A glutamate in a loop of the target, a bacterial cupin domain protein, sits where several loops of the starting antibody Fv converge. Around it lie other acidic residues, an aromatic patch and a few basic side chains. Nothing here is measured: structures and binding effects are all computational predictions.

Target: MHECQDGNWLDVQGLGERLPKELFETICKGSKGFRLERIVSEGQASPEGFWYEQEQAEWVMIVQGEAGLLFADADQERVMRAGDYVYIEPCRRHRVTWTSPTEKTIWLAIFFDT

Starting Fv: VH: EVQLVESGGGLVQPGRSLKLSCLASGSDFDRLSFKWIRQAPGKGLEWVASILGKRGKTYYADTVKGRFTISRDNARNTLYLQMTSLRSEDTALYYCAAGDISSPYFAIDFWGPGTVVTVSS VL: EIVLTQSPTTMAASPGEKVTLNCLASSSIFFLTWYQQKSGASPKLWIYGDDILASGVPNRFSGSGSGTSYSLAISSMEAEDVATYYCLHGNISSGGTFGAGTKLELK

Co-folded model of the target and the binder:
């Protein structure tokens, strides 16, 4: 049985005026390891020295807001704004260097096997 | 459900070698990432080494780097830990632990019963 | 390297008491995990993603925290909750750093 939710990707009602901690929501999950995640940030970033490294491929888009994304194998961060998307290869180390502190940044992330 | 069974523990002298095995069943082995985690008598849990799914990328705790090698044999559904240059502080119960590569938040929720390694003169 | 400091080292509680176990990180972390280990048994995943209960974990347990300070709470102690609880920080690539554990006993 799949777990998938209907809703509005931009809905931030009920999160209050300030978001003290990033929100991670699984919106859809398939039986074969597929996962669709909604992430809401407001000034949060990866802790110093923290790197994401996951075995699934990730496709991630900023639906609203802006953020910095840094790959360990790259010289410079990528600045992402609404509509920007990035494919993250399996096991590629990355971190979020900043998210806008003045607006909610809404991410759409897809995790899947390759 | 995933079942893990460790073997290969025993009593060895300092400086010697020992190879641990962990047989996995109940799931697609290629979809599992593994850790070796040890627990010295009366002490807490300590991560030792990790190996990712079928790609097999490895990571080691500083305390074992250069002495221990984690590996997997996907055809035999078996995880290994080759330990060399053993020290008395390596004495512990060694657990095999696993999680599906799709588990959120890097959760590891399958553990074997462990195999005892004693390093003593 | 991040150090996790669990407190108290040992705690006793009577049935029905509220229990709070703490895990303090030396610098900010993400996605703290808790394991329960009963005497003579392998650890069990208890709480992950800071505050999500693992399958089969009673609703009297909760997780909370962010940044450097995290807690596991039991709203009403039961005898079956006697165990050592470990916090863990890390992902697959970092392998993880365990706290030293808090031993929870029945008073």
């Amino acid at each position: 049985m799949h777990e998938c939710q209907d809703g509005n990707w931009l809905d931030v009602q009920g999160l209050g005026e300030r978001l003290p901690k990033e929100l991670f929501e699984t919106i859809c999950k398939g039986s074969k390891g597929f996962r669709l995640e909604r992430i809401v940030s407001e000034g949060q970033a990866s802790p110093e020295g923290f790197w994401y490294e996951q075995e699934q491929a990730e496709w991630v888009m900023i639906v609203q807001g802006e953020a910095g994304l840094l790959f360990a194998d790259a010289d410079q961060e990528r600045v992402m704004r609404a509509g920007d998307y990035v494919y993250i290869e399996p096991c590629r180390r990355h971190r979020v260097t900043w998210t806008s502190p003045t607006e909610k940044t809404i991410w759409l992330a897809i995790f899947f096997d390759t | 459900e995933v079942q893990l069974v460790e073997s290969g523990g025993g009593l060895v002298q300092p400086g010697r070698s020992l190879k641990l095995s962990c047989l996995a069943s109940g799931s697609d082995f290629d979809r599992l990432s593994f850790k070796w985690i040890r627990q010295a008598p009366g002490k807490g849990l300590e991560w030792v080494a990790s190996i990712l799914g079928k790609r097999g990328k490895t990571y080691y705790a500083d305390t074992v780097k250069g002495r221990f090698t984690i590996s997997r044999d996907n055809a035999r559904n078996t995880l290994y830990l080759q330990m060399t240059s053993l020290r008395s502080e390596d004495t512990a119960l060694y657990y095999c632990a696993a999680g599906d590569i799709s588990s959120p938040y890097f959760a590891i929720d399958f553990w074997g019963p462990g195999t005892v390694v004693t390093v003593s003169s | 390297e991040i150090v996790l400091t669990q407190s108290p080292t040992t705690m006793a509680a009577s049935p029905g008491e509220k229990v709070t176990l703490n895990c303090l990180a030396s610098s900010s972390i993400f996605f703290l995990t808790w394991y329960q280990q009963k005497s003579g048994a392998s650890p069990k995943l208890w709480i992950y993603g800071d505050d999500i209960l693992a399958s089969g974990v009673p609703n009297r347990f909760s997780g909370s925290g962010s940044g450097t300070s995290y807690s596991l709470a039991i709203s009403s102690m039961e005898a079956e909750d006697v165990a050592t609880y470990y916090c863990l920080h890390g992902n697959i690539s970092s392998g993880g750093t365990f706290g030293a554990g808090t031993k929870l006993e029945l008073k």

Numbering runs sequentially along each chain. Binder residues are marked VH or VL, and the rest, including that glutamate, Glu55, belong to the target.

The first design swaps VL F30Y in CDR-L1, where the phenylalanine rests against the target's Ser46, Pro47, Phe50 and Tyr52. The predicted interaction benefits. The tyrosine keeps the last three contacts and hydrogen-bonds to Glu22, although VH Ser102 loses its bond to Arg35 and VL Ser93 leaves Glu53. The hydroxyl probably adds a polar anchor while preserving the ring's fit. This becomes the parent sequence.

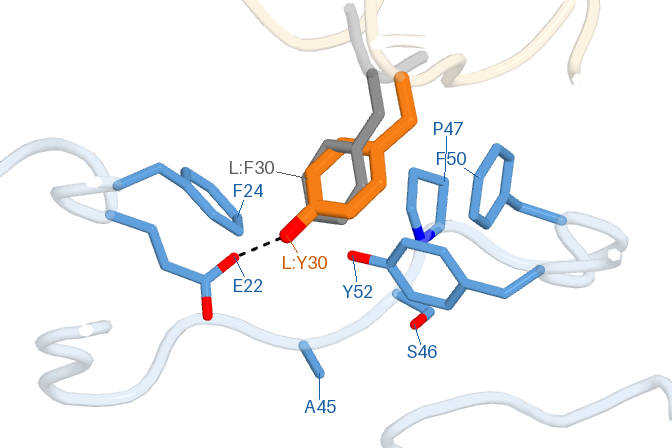
VL F30Y, with the old side chain gray, the new one orange, and target residues including Glu22, Pro47, Phe50 and Tyr52 blue. Throughout, dashed lines are the polar contacts of just the one model drawn; the discussion ignores those that don't recur across predictions.

VH Ser102 in CDR-H3 lies against Gly33. Swapping in S102G is expected to leave an about equally good binder. The glycine only grazes Arg35 and Gln56, suggesting that the serine side chain contributes little. The parent sequence stays.

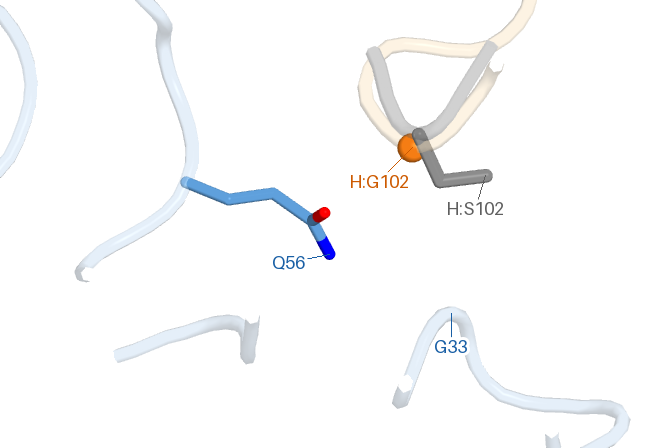
VH S102G near target Gly33 and Gln56.

The next design pairs VH R31E with VH I101K. The arginine, in CDR-H1, forms a salt bridge with Asp113, and the isoleucine, in CDR-H3, contacts Glu55. In the model, the pair hurts binding. VH Lys101 takes over the bridge and touches Gln56, while VH Glu31 meets Lys32 but sits close to Asp113. Repulsion between those acids may outweigh the replacement bridge, though neither swap is isolated. Both are dropped.

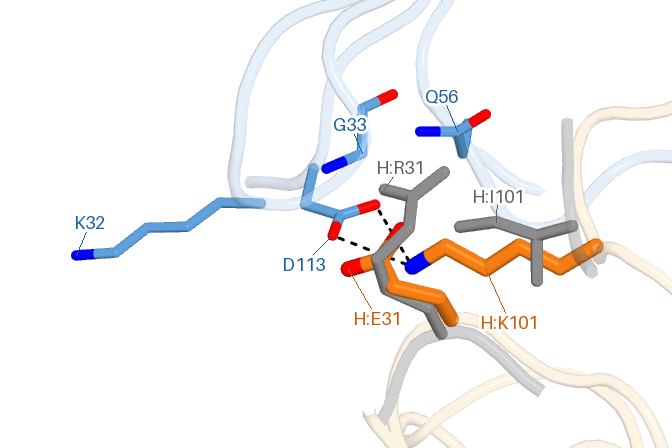
VH R31E and I101K with target Lys32, Gln56 and Asp113, the old binder overlaid on the new pose.

VH I101A and S102K together replace the CDR-H3 residues touching Glu55 and Gly33. Predicted binding falls far below that of the parent sequence. No reliable pose emerges, so contacts cannot explain the loss or assign it to either swap. Neither is kept.

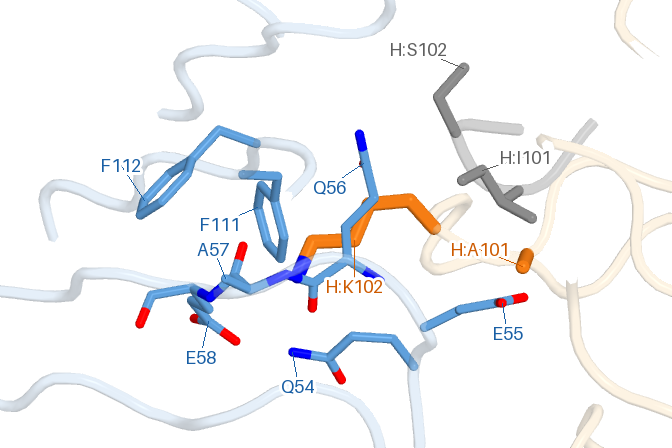
VH I101A and S102K near target Glu55, Gln56 and Phe111, the variant overlaid on the earlier pose.

VL D50N replaces the CDR-L2 aspartate that forms a salt bridge with Lys21. Relative to the parent sequence, it makes a much poorer predicted binder, which cannot be placed confidently on the target. Asparagine is nearly the same size but neutral, so the missing charge is the likely cause. The aspartate stays.

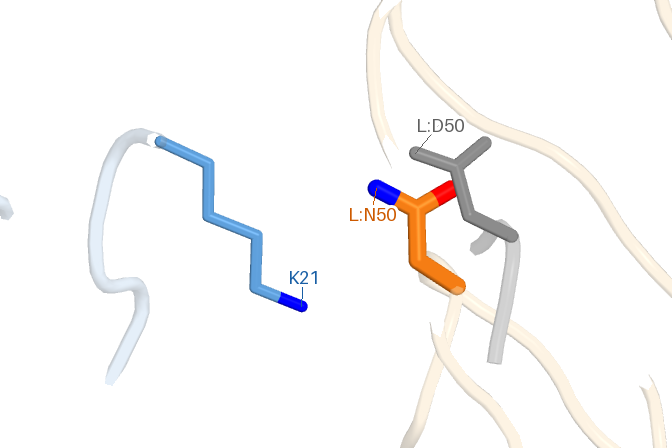
VL D50N beside target Lys21.

VH Lys54 in CDR-H2 hydrogen-bonds to Glu55 through its backbone. For predicted binding, the swap K54L is detrimental. The backbone bond survives and VH Tyr105 gains a hydrogen bond to Glu37, but VH Lys57 loses its salt bridge to Glu53. Removing positive charge beside this acidic loop plausibly costs attraction, and the leucine is not kept.

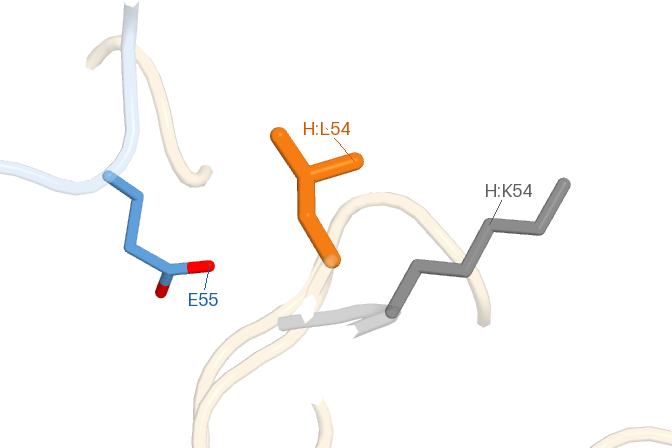
VH K54L beside target Glu55.

VL Y30G and D50Y remove the ring that contacts Glu22, Pro47, Phe50 and Tyr52, along with the acid paired with Lys21. The modelled interaction suffers badly, and no dependable pose is found. Losing both anchors probably leaves VL little to hold, though their shares cannot be separated. The parent sequence stands.

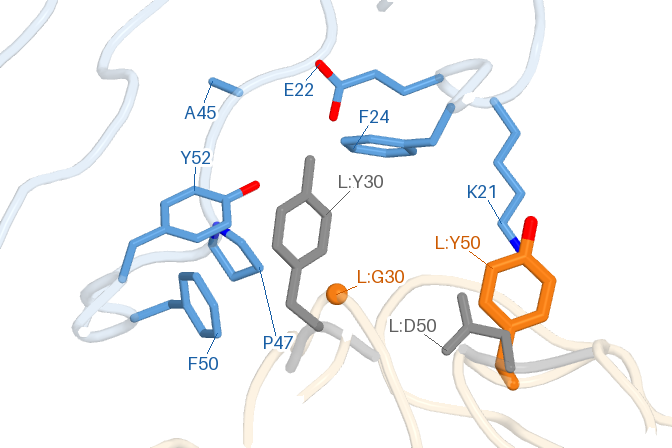
VL Y30G and D50Y with target Lys21, Glu22, Pro47, Phe50 and Tyr52, the variant overlaid on the earlier pose.

VL Asn91 in CDR-L3 only brushes Trp51 in the parent sequence. Swapping in N91G should leave predicted binding about the same. The glycine skims Phe50 and Trp51, and VH Arg55 picks up a salt bridge to Glu55. The asparagine apparently carries little load, but the swap is not adopted.

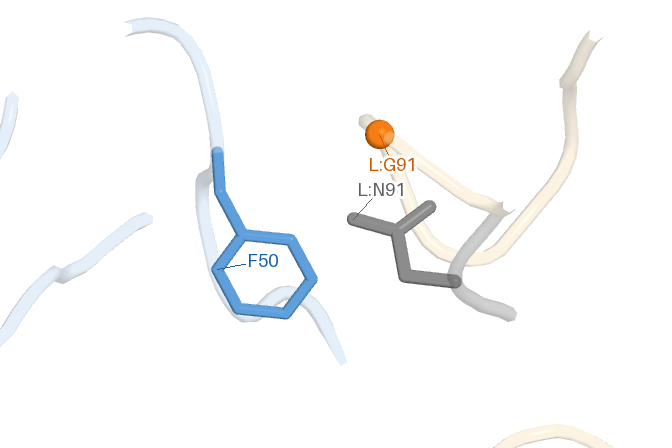
VL N91G near target Phe50, the old binder overlaid on the new pose.

VH S33E replaces a CDR-H1 serine that hydrogen-bonds to Glu55. In the model, this helps binding. The new glutamate has no lasting target contact, but VH Leu52 now lies against Glu53, and VH Arg55 packs against Glu55 and forms a salt bridge with it. Any benefit seems indirect, and the contacts do not establish its cause. This becomes the parent sequence.

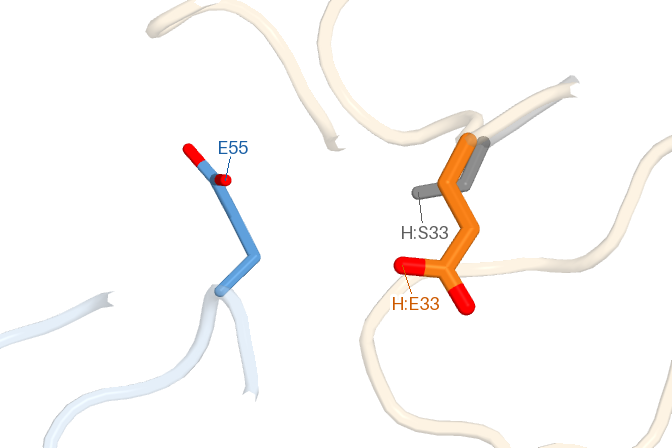
VH S33E near target Glu55.

VH S102G and P104R come together in CDR-H3, where the serine touches Gly33 and the proline hardly reaches Arg35. Predicted binding improves on the parent sequence. The VH Gly102 backbone hydrogen-bonds to Arg35, while VH Arg104 lies against Phe24 and forms a salt bridge with Glu37, despite the like charge of Arg35 nearby. Since S102G alone was neutral in an earlier background, the arginine is the likelier contributor, though glycine may help it fit. Both are carried forward.

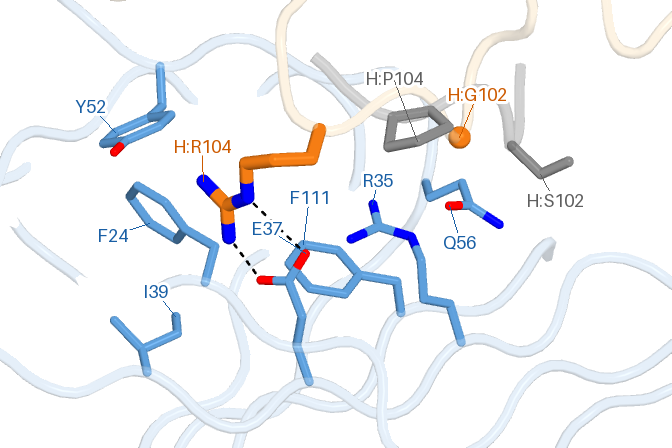
VH S102G and P104R with target Phe24, Arg35, Glu37 and Gln56.

VH G53A adds a methyl group to a CDR-H2 glycine whose backbone hydrogen-bonds to Glu55. The swap makes a poorer predicted binder than the parent sequence. That bond persists, but VH Arg55 loses its salt bridge to Glu55, and VH Glu33 ends up near the same acid. Even a small side chain seems to disturb the loop's fit, so glycine stays.

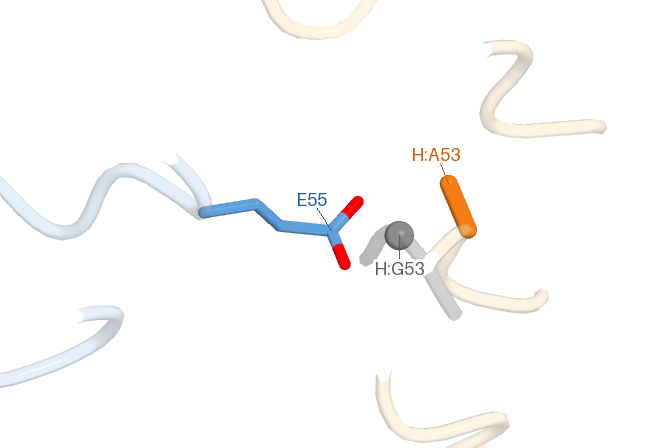
VH G53A beside target Glu55.

VL Ile92 in CDR-L3 has no consistent target contact in the parent sequence. For predicted binding, I92H is neutral. The histidine reaches Gln54 and VL Gly65 regains a backbone bond to Lys21, while VL Ser28 leaves Pro47. These small changes may cancel, and the swap is not kept.

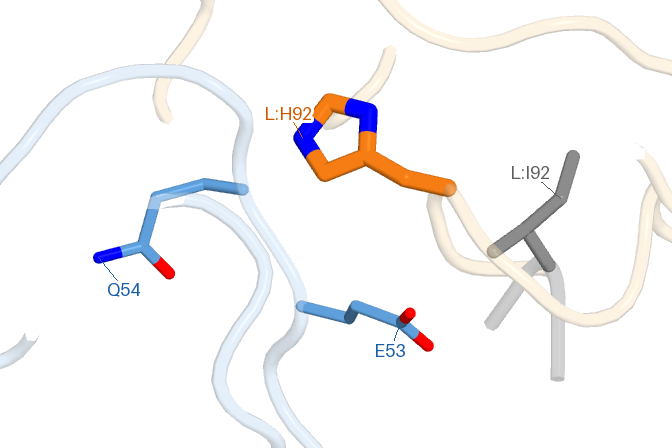
VL I92H near target Glu53 and Gln54, the old binder overlaid on the new pose.

VH R55Y replaces a CDR-H2 arginine that packs against Glu55 and Pro90, hydrogen-bonds to Thr114, and holds Glu55 by both a backbone bond and a salt bridge. The computed interaction suffers. Tyrosine keeps all of this except the salt bridge, while VH Ile101 slips off Glu55 and Gln56. Charge probably matters here beyond bulk, and the arginine stays.

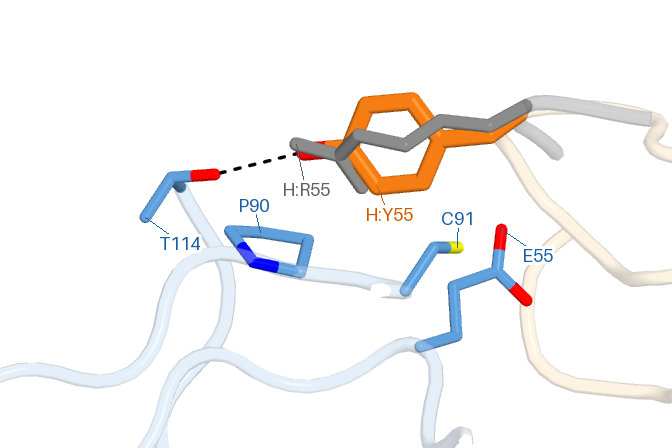
VH R55Y among target Glu55, Pro90, Cys91 and Thr114.

VL D50L puts a hydrophobic side chain in place of the aspartate paired with Lys21. Swapping it in is predicted to leave a far weaker binder. The leucine finds no stable contact, and the VH Leu52 contact with Glu53 and the VL Ser28 contact with Pro47 also go. As with asparagine, the likely problem is that nothing at this position answers the lysine's charge. The swap is discarded.

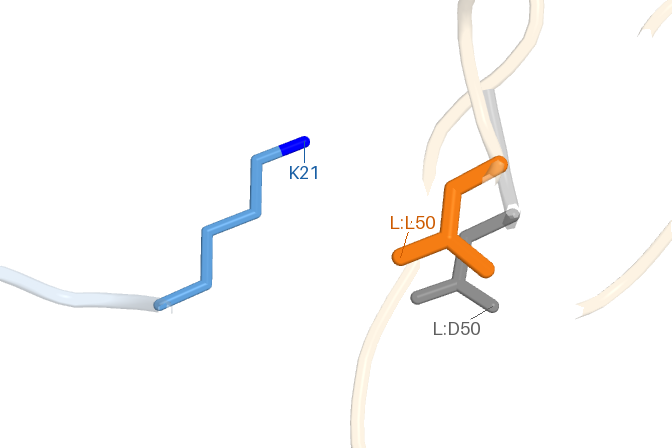
VL D50L near target Lys21.

VH E33S restores the starting serine in place of a glutamate with no lasting target contact. In the model, this hardly matters for binding. The serine makes no lasting contact either, so the earlier gain from glutamate may depend on the background and remains unexplained. The parent sequence keeps VH Glu33.

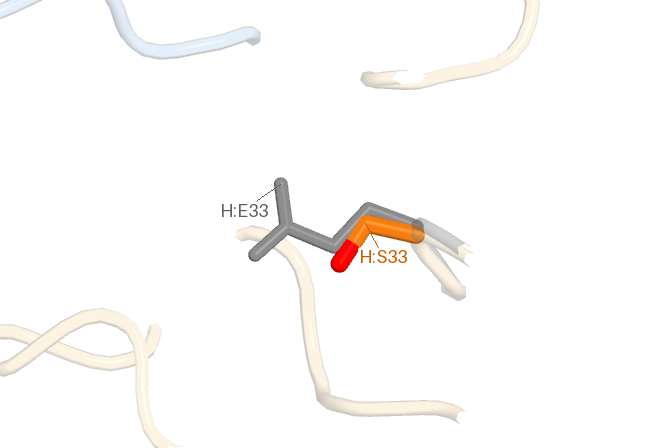
VH E33S, with no target residue close enough to draw.

VH G53P replaces the glycine whose backbone bonds to Glu55. Predicted binding is greatly weakened relative to the parent sequence. Proline touches Glu55 without that bond, and VH Arg55 loses both its salt bridge and its bond to Thr114. Proline lacks a backbone NH and restricts the loop, which probably explains why it costs more than alanine. Glycine is retained.

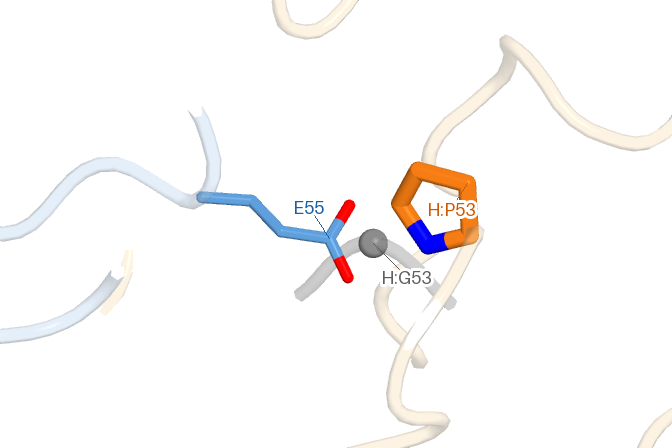
VH G53P beside target Glu55.

VH Tyr59 in CDR-H2 packs against Glu53 and hydrogen-bonds to it. The swap Y59S makes a roughly equivalent predicted binder. The serine has no persistent target contact, so the ring appears dispensable, perhaps because VH Lys57 also holds Glu53. The parent sequence is unchanged.

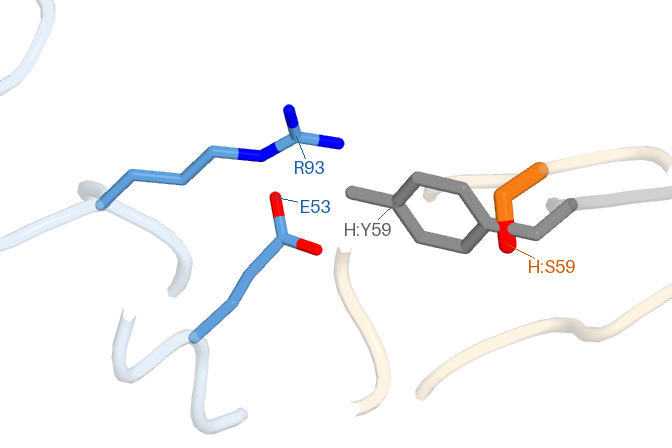
VH Y59S near target Glu53 and Arg93.

The best design carries VL F30Y with VH S33E, S102G and P104R. It is predicted to bind far better than the start, with moderate confidence in the modelled interface.

Final Fv: VH: EVQLVESGGGLVQPGRSLKLSCLASGSDFDRLEFKWIRQAPGKGLEWVASILGKRGKTYYADTVKGRFTISRDNARNTLYLQMTSLRSEDTALYYCAAGDIGSRYFAIDFWGPGTVVTVSS VL: EIVLTQSPTTMAASPGEKVTLNCLASSSIYFLTWYQQKSGASPKLWIYGDDILASGVPNRFSGSGSGTSYSLAISSMEAEDVATYYCLHGNISSGGTFGAGTKLELK

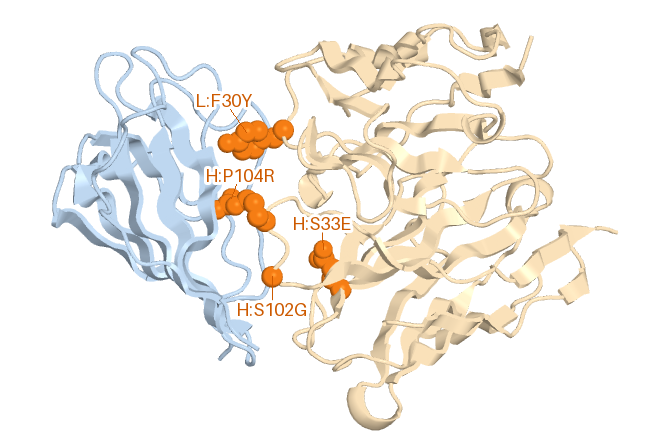
The final complex, with the target pale blue, the binder pale orange and side chains that differ from the start as orange spheres.

The predictions favor a binder that complements this target's charges and covers its aromatic patch. Lys21 wants an acid at VL 50. The acidic loop around Glu53 and Glu55 favors glycine at VH 53, lysine at VH 54 and arginine at VH 55. Tyrosine at VL 30 covers Pro47, Phe50 and Tyr52 while reaching Glu22. Arginine at VH 104, alongside glycine at VH 102, engages Phe24 and Glu37.

VH 33, VH 59, VL 91 and VL 92 look more tolerant. The predictions argue against neutralizing VL 50, removing positive charge from VH 54 or 55, or putting alanine or proline at VH 53. Less certainly, since the evidence comes from paired swaps, they favor keeping VH Arg31 opposite Asp113 and VH Ile101 against Glu55.